Engineer: The target is Fic, the filamentation induced by cAMP protein, from Pseudomonadota.

Target sequence: MLYMLDAVEKTAAEGITTIQDINSLLLDYKHCIRAKHKFYSQDLINNLFSYPYTKIEFVQHDLKVSRLTATRYLDVLAEDGLLVKRKFGRSNHYINEPLFRILTGEPPPTGE

Starting minibinder sequence: DPDARIILRAATMRIDIIAERSGLRREAERLRRRAERHFEDYMRNGGGDPAAFDRLLEKFAAPDAELLRAARQ

Folding the sequences together gives this model.
């Protein structure tokens, strides 16, 4: 009983910290992208935070840009260190690693 | 307020992850709808107020503890 009660209290505190960490991460991403890139947009930020990963196809649809343009944006953000490009099967995923860690408590899976 | 919508999305992803690990899908659906109602109230009454935004974040955090208590029972 005491162990379970203590664990519940720690998890509740972790929940508050988790939401605050996501808000801080959001502000950091907006600041970093806005400072460096003309392609900054609210639609891009929405895309990067809709799932803990994104793909070229998602960016094409959400931002209404060509595949070439979407690839350029994501590769630049990976070069900036904001995304980690990983291959799963035949598809490249661009992982928002800090968001993945905040949501799941674990590092993202290693690709191929 | 696009930030509040992004945080709502993240909070609901967190709810879904905890609920999947705990087998509490009905509780997750209820808590998601509650979080959405808090977001709608904030947008109607509190948009642009930093104190209201902070209170919204606290409400988005509440489901973690509720789901973990439910999983214990």
């Amino acid at each position: 009983m005491l162990y379970m009660l203590d664990a519940v209290e720690k998890t509740a505190a972790e929940g508050i910290t988790t939401i605050q960490d996501i808000n801080s991460l959001l502000l950091d991403y907006k600041h970093c992208i806005r400072a460096k890139h003309k392609f900054y947009s609210q639609d891009l930020i929405n895309n990067l935070f809709s799932y803990p990963y994104t793909k070229i196809e998602f960016v094409q649809h959400d931002l209404k840009v060509s595949r070439l343009t979407a690839t350029r944006y994501l590769d630049v953000l990976a070069e900036d260190g904001l995304l980690v490009k990983r291959k799963f099967g035949r598809s490249n995923h661009y992982i928002n690693e800090p968001l993945f860690r905040i949501l799941t408590g674990e590092p993202p899976p290693t690709g191929e | 307020d696009p930030d509040a919508r992004i945080i709502l999305r993240a909070a609901t992803m967190r709810i879904d992850i905890i609920a999947e690990r705990s087998g509490l899908r009905r509780e997750a659906e209820r808590l998601r709808r509650r979080a959405e109602r808090h977001f709608e109230d904030y947008m109607r009454n509190g948009g642009g107020d930093p104190a209201a935004f902070d209170r919204l974040l606290e409400k988005f955090a509440a489901p973690d503890a509720e789901l973990l208590r439910a999983a214990r029972q």

Analyst: Every structure and binding effect here is a model prediction, and none is an experimental finding.

Engineer: What's the binding verdict on L to I at binder position 57?

Analyst: Unfavorable: weaker predicted binding. In the binder's third helix, L57 rests against the target's I19 and N23. Isoleucine keeps I19 but trades N23 for Q20, and binder M13 loses target Y51. The two side chains are the same size, so shape probably matters here. The starting design remains the incumbent.

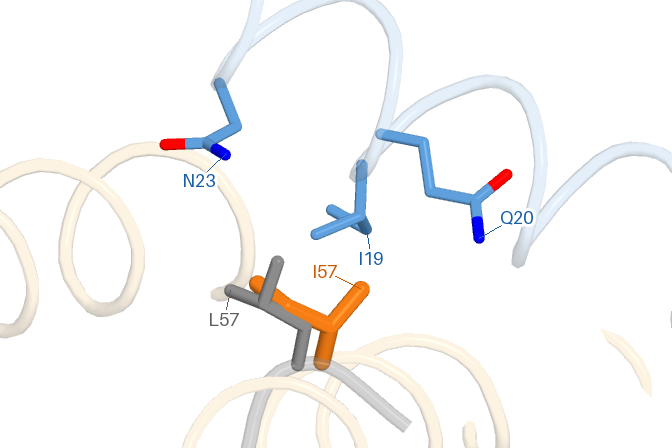
L to I at position 57, with the old side chain gray, the new one orange, and target I19, Q20 and N23 blue. Only one of the repeated predictions is pictured each time, with dashes for its possible hydrogen bonds; the discussion ignores those that don't recur across predictions.

Engineer: If you tried L to Y at position 8, what would you anticipate?

Analyst: Essentially no change in predicted binding. Neither residue at this first-helix position makes a lasting contact with the target. Binder R14 picks up target L103, to no evident benefit, and the swap is dropped.

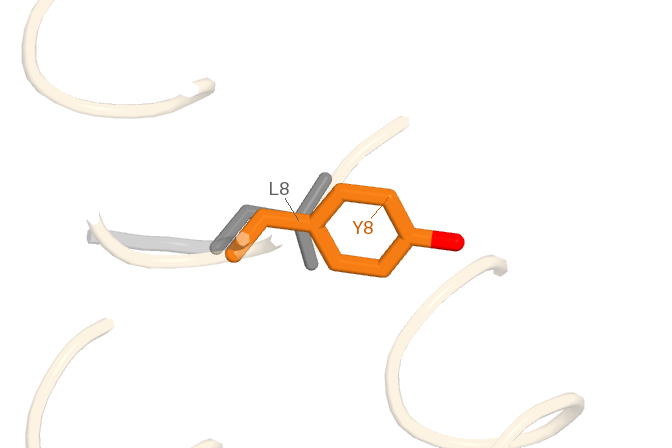
L to Y at position 8, with no target residue close enough to draw.

Engineer: If the binder carried F to I at position 53, would binding get stronger?

Analyst: No, it is predicted to weaken sharply. F53, in the third helix, lies against target N23. With isoleucine, the binder has no reliable placement on the target, which suggests that a greasy side chain alone cannot replace the ring.

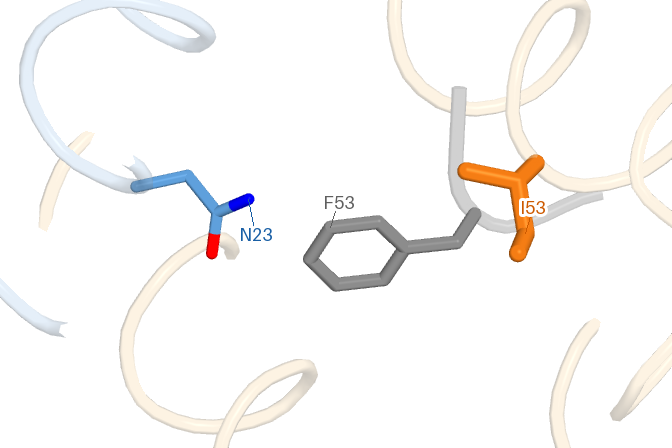
F to I at position 53, shown with target N23.

Engineer: Tell me whether F to V at position 53 gains or loses affinity.

Analyst: It loses a great deal of predicted affinity. Valine is smaller still than the ring that meets target N23, and the bound arrangement is again uncertain. Either lost bulk or branching near the backbone could be responsible.

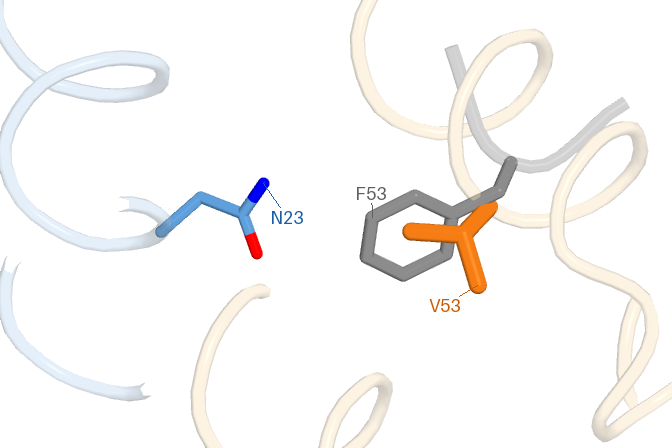
F to V at position 53, beside target N23.

Engineer: Does binding get worse or better with R to L at position 14?

Analyst: Much worse, by prediction. R14, in the first helix, touches target T18 and hydrogen-bonds to the backbone of target I102. Leucine keeps T18 and adds L103, but its side chain cannot form that bond. Binder R9 and M13 also lose some of their hold on the target's S50 and Y51 loop. The polar tip of arginine may help position the whole helix.

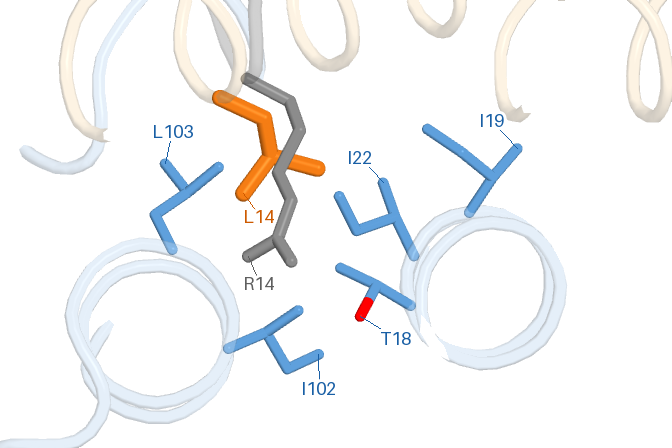
R to L at position 14, with target T18, I19, I22, I102 and L103.

Engineer: What's the verdict on A to V at position 61?

Analyst: Very unfavorable: far weaker predicted binding. A61, in the third helix, nestles against target I16 and I19. Valine leaves the complex without a dependable arrangement, plausibly because the helices sit too close for its extra methyl groups.

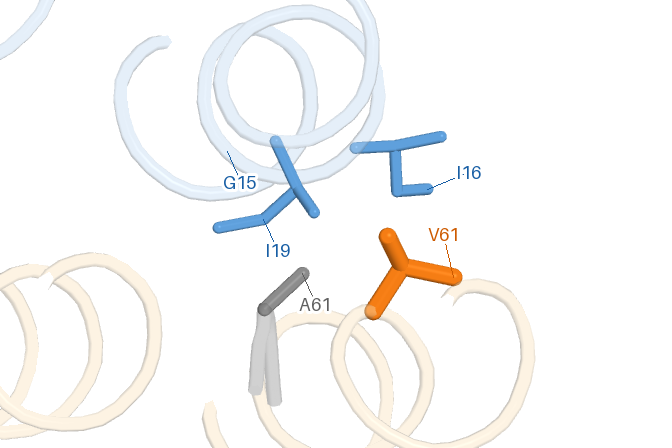
A to V at position 61, near target G15, I16 and I19.

Engineer: What would you anticipate from R to K at position 32?

Analyst: An improvement in predicted binding, so this candidate becomes the incumbent. Position 32 is in the second helix, and neither positively charged residue engages the target consistently. The only contact change is that binder R9 stops leaning on target Y51, which doesn't explain the gain.

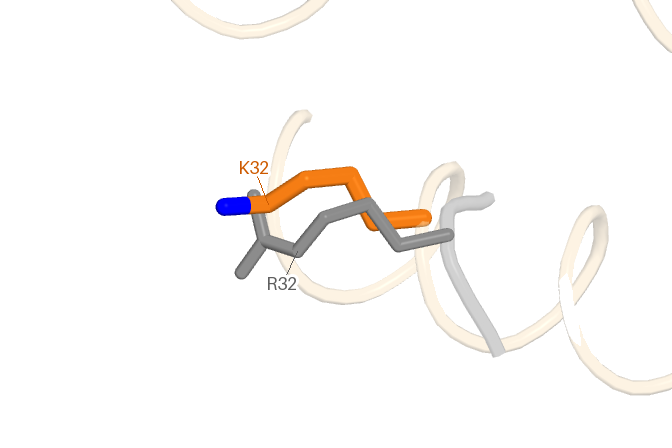
R to K at position 32, with no target residue within drawing range.

Engineer: Would L to T at position 57 make binding stronger?

Analyst: No, it is expected to be far weaker than the incumbent's. Threonine retains target I19 but loses N23, and binder I7 parts from target L26. Both replacements for leucine branch near the backbone and give up N23. Threonine is also smaller and more polar, which may add to the cost.

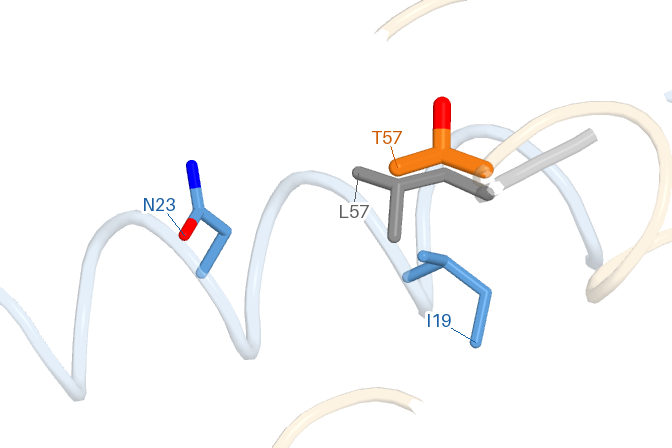
L to T at position 57, with target I19 and N23.

Engineer: Does K to R at position 59 gain or lose affinity?

Analyst: Neither; predicted affinity is about unchanged. This third-helix position stays largely clear of the target with either residue, and the charge is preserved. The incumbent keeps K59.

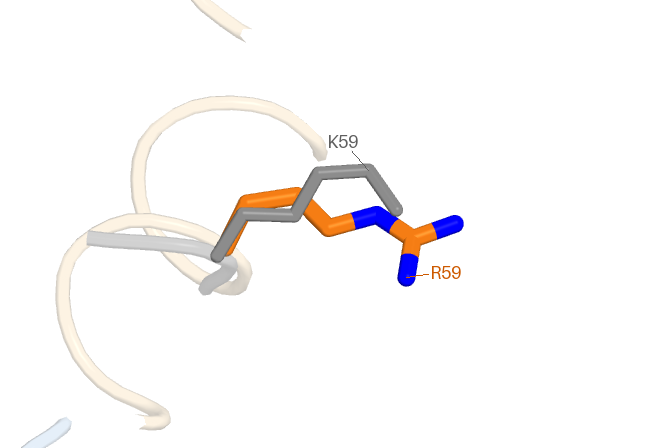
K to R at position 59, with no target residue near enough to appear.

Engineer: Is binding worse or better with A to M at position 61?

Analyst: Much worse, the prediction says. Methionine keeps alanine's contacts with target I16 and I19 and extends to Q20, while binder I7 loses target L26. Taken with valine, this suggests a tight space where a larger side chain disturbs the fit, even if it touches more of the target.

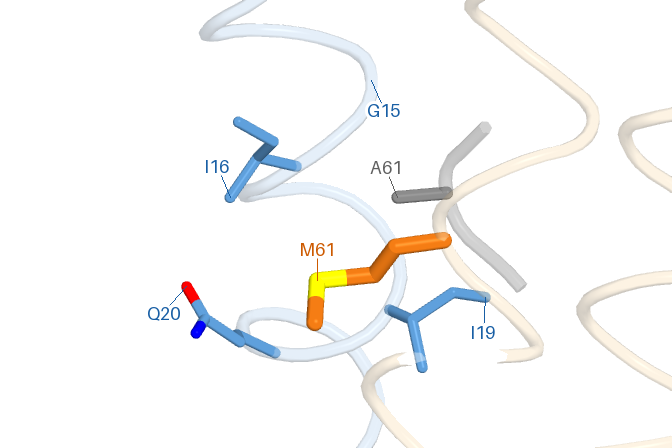
A to M at position 61, among target G15, I16, I19 and Q20.

Engineer: What's the verdict on D to Y at position 64?

Analyst: Strongly unfavorable for predicted binding. Both residues sit in the third helix, against target G15. With tyrosine, binder R14 leaves target T18 and I102 for L103, binder L57 gains target I16, and binder I7 loses target L26. Glycine has no side chain and allows a close approach, so a bulky ring may force the binder to shift.

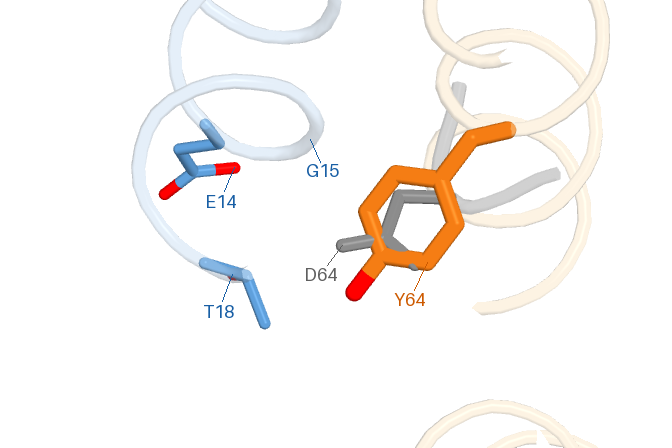
D to Y at position 64, with target E14, G15 and T18.

Engineer: If you tried M to L at position 13, what would you expect?

Analyst: A decline in predicted binding. From the first helix, M13 spans target S50, Y51 and L103. Leucine holds Y51 and L103 but loses S50, and the candidate falls behind even though binder R9 gains a hydrogen bond to Y51. Methionine's longer, flexible chain probably follows this surface better.

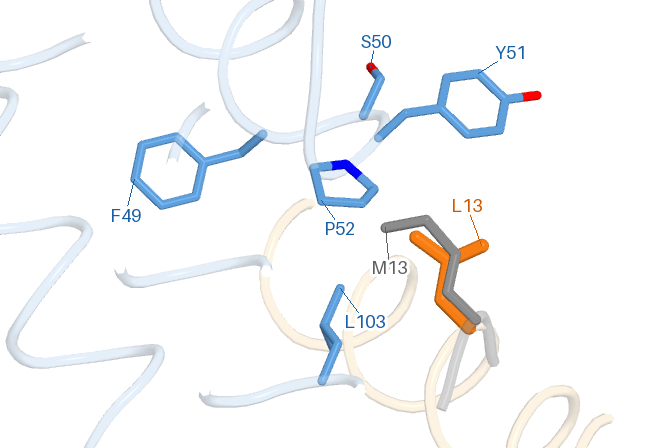
M to L at position 13, with target F49, S50, Y51, P52 and L103.

Engineer: If the binder carried I to F at position 7, would it bind more strongly?

Analyst: No, it would weaken instead, according to the prediction. I7, in the first helix, meets target I22, N23 and L26. Phenylalanine keeps these and adds I19, and binder D3, R9 and R14 gain contacts too. But binder A10 loses target I22, M13 loses target S50, and R14 loses its bond to target I102. The ring seems to unsettle the seating of its own helix.

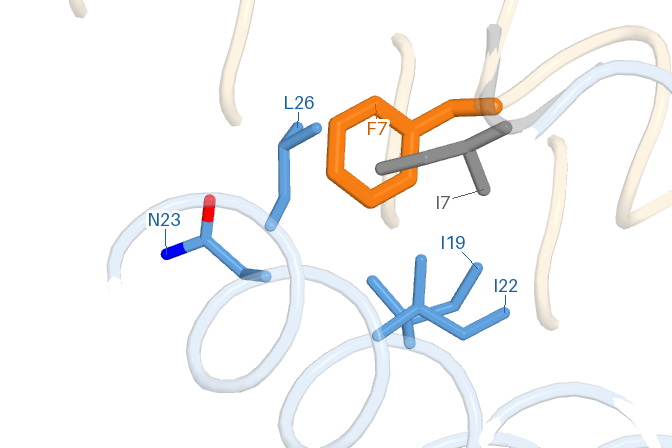
I to F at position 7, against target I19, I22, N23 and L26.

Engineer: Tell me whether F to W at position 53 gains or loses affinity.

Analyst: Neither; computed affinity stays about level. Tryptophan meets target N23 just as phenylalanine does, so a large aromatic ring may be what this position needs. The incumbent keeps F53.

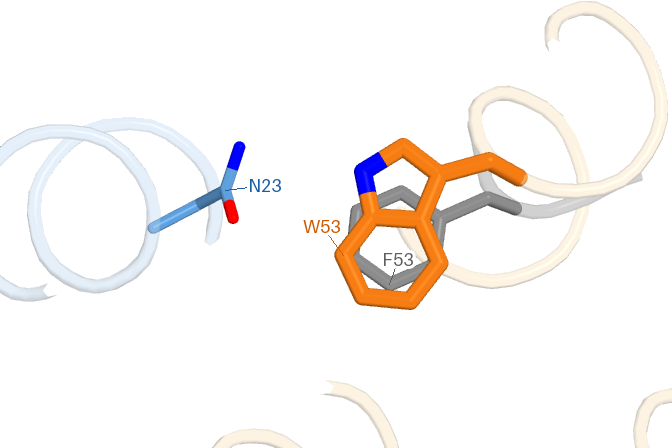
F to W at position 53, next to target N23.

Engineer: Does binding get worse or better with P to A at position 63?

Analyst: Better, by prediction, and this candidate is the new incumbent, carrying K32 and A63. Neither residue stays in touch with the target, so contacts don't explain the gain. Proline interrupts a helix's backbone hydrogen bonding while alanine suits a helix well, so the swap may steady the third helix.

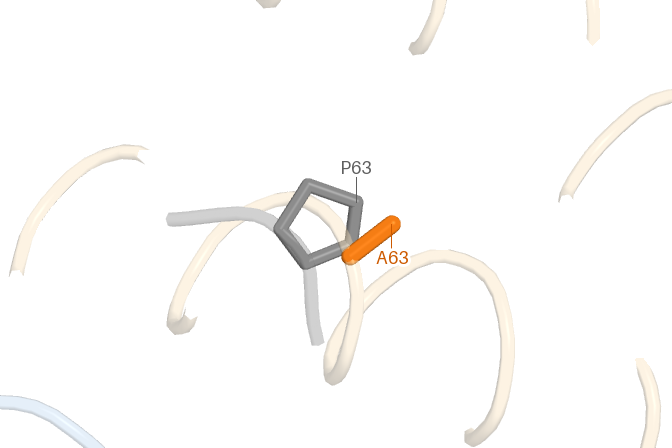
P to A at position 63, with no target residue close enough to show.

Engineer: What's the verdict on F to G at position 53?

Analyst: Very unfavorable: much weaker predicted binding. Glycine removes the side chain that meets target N23, and no trustworthy bound arrangement emerges. It is unbranched, so the missing ring is the common thread with isoleucine and valine. That ring may also support the binder's own fold.

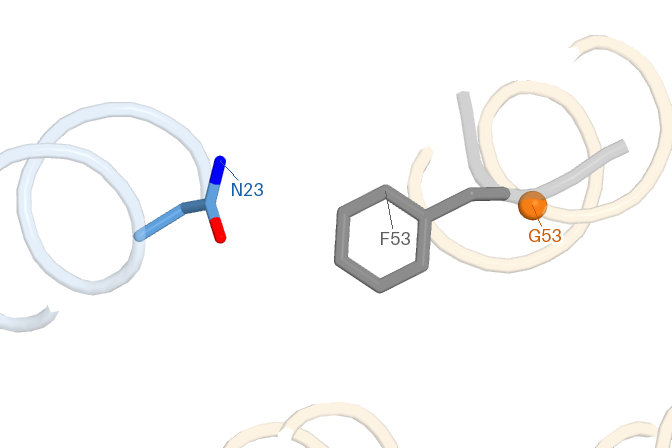
F to G at position 53, drawn with target N23.

Engineer: What would you anticipate from F to Y at position 60?

Analyst: A steep decline in predicted binding. Both rings reach from the third helix to target I19, so the contacts don't account for it. One possibility is that tyrosine's hydroxyl lands in greasy surroundings without a hydrogen-bond partner.

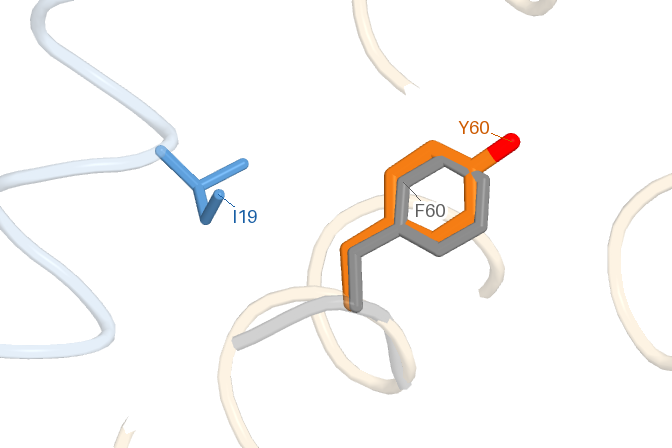
F to Y at position 60, beside target I19.

Engineer: Would D to V at position 64 make binding stronger?

Analyst: Yes, it is predicted to get stronger, and the swap is kept. In the incumbent, aspartate only grazes target G15, whereas valine settles against it. Binder R69 gains target T11, and binder R14 gives up its bond to target I102 and leans on L103. A compact nonpolar side chain probably suits this close approach better than a charged group or tyrosine's large ring.

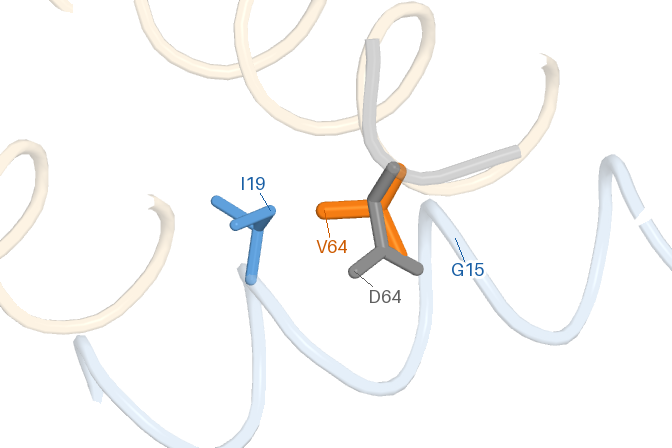
D to V at position 64, with target G15 and I19.

Engineer: Which design comes out best overall?

Analyst: The one combining R to K at position 32, P to A at position 63 and D to V at position 64. Its predicted binding is far better than the starting design's, and its interface is modelled with confidence.

Final sequence: DPDARIILRAATMRIDIIAERSGLRREAERLKRRAERHFEDYMRNGGGDPAAFDRLLEKFAAAVAELLRAARQ

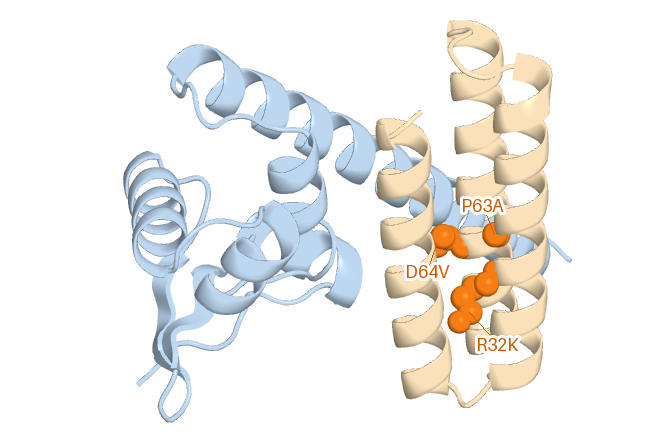
The whole final complex, with the target pale blue, the binder pale orange, and the side chains that differ from the start as orange spheres.

Engineer: What does this target want from a binder?

Analyst: The predictions favor a close, largely nonpolar fit from the binder's first and third helices, with polar contacts around it. In the first helix, they prefer isoleucine at 7 against target I22, N23 and L26, and flexible methionine at 13 across target S50, Y51 and L103. They favor arginine at 14, which in the final design hydrogen-bonds to the backbone of target L103.

In the third helix, they favor leucine at 57 against target I19 and N23, phenylalanine at 60 against I19, little alanine at 61 against I16 and I19, and compact valine at 64 over G15. Position 53 seems to need a large aromatic ring, although F53 has no steady contact with the target in the final design. Away from the target, lysine at 32 and alanine at 63 are preferred.

Binder D3 and R72 form modelled salt bridges with target K30 and E14, and binder R9 and R21 bond to the backbone of target S50 and T104. No candidate changes these residues, so their importance is untested.

The predictions argue against large rings at 7 and 64, extra bulk at 61, branching near the backbone at 57, a hydroxyl on the ring at 60, leucine at 13 or 14, and losing the ring at 53. They favor side chains that fit the available space over those that simply touch more of the target.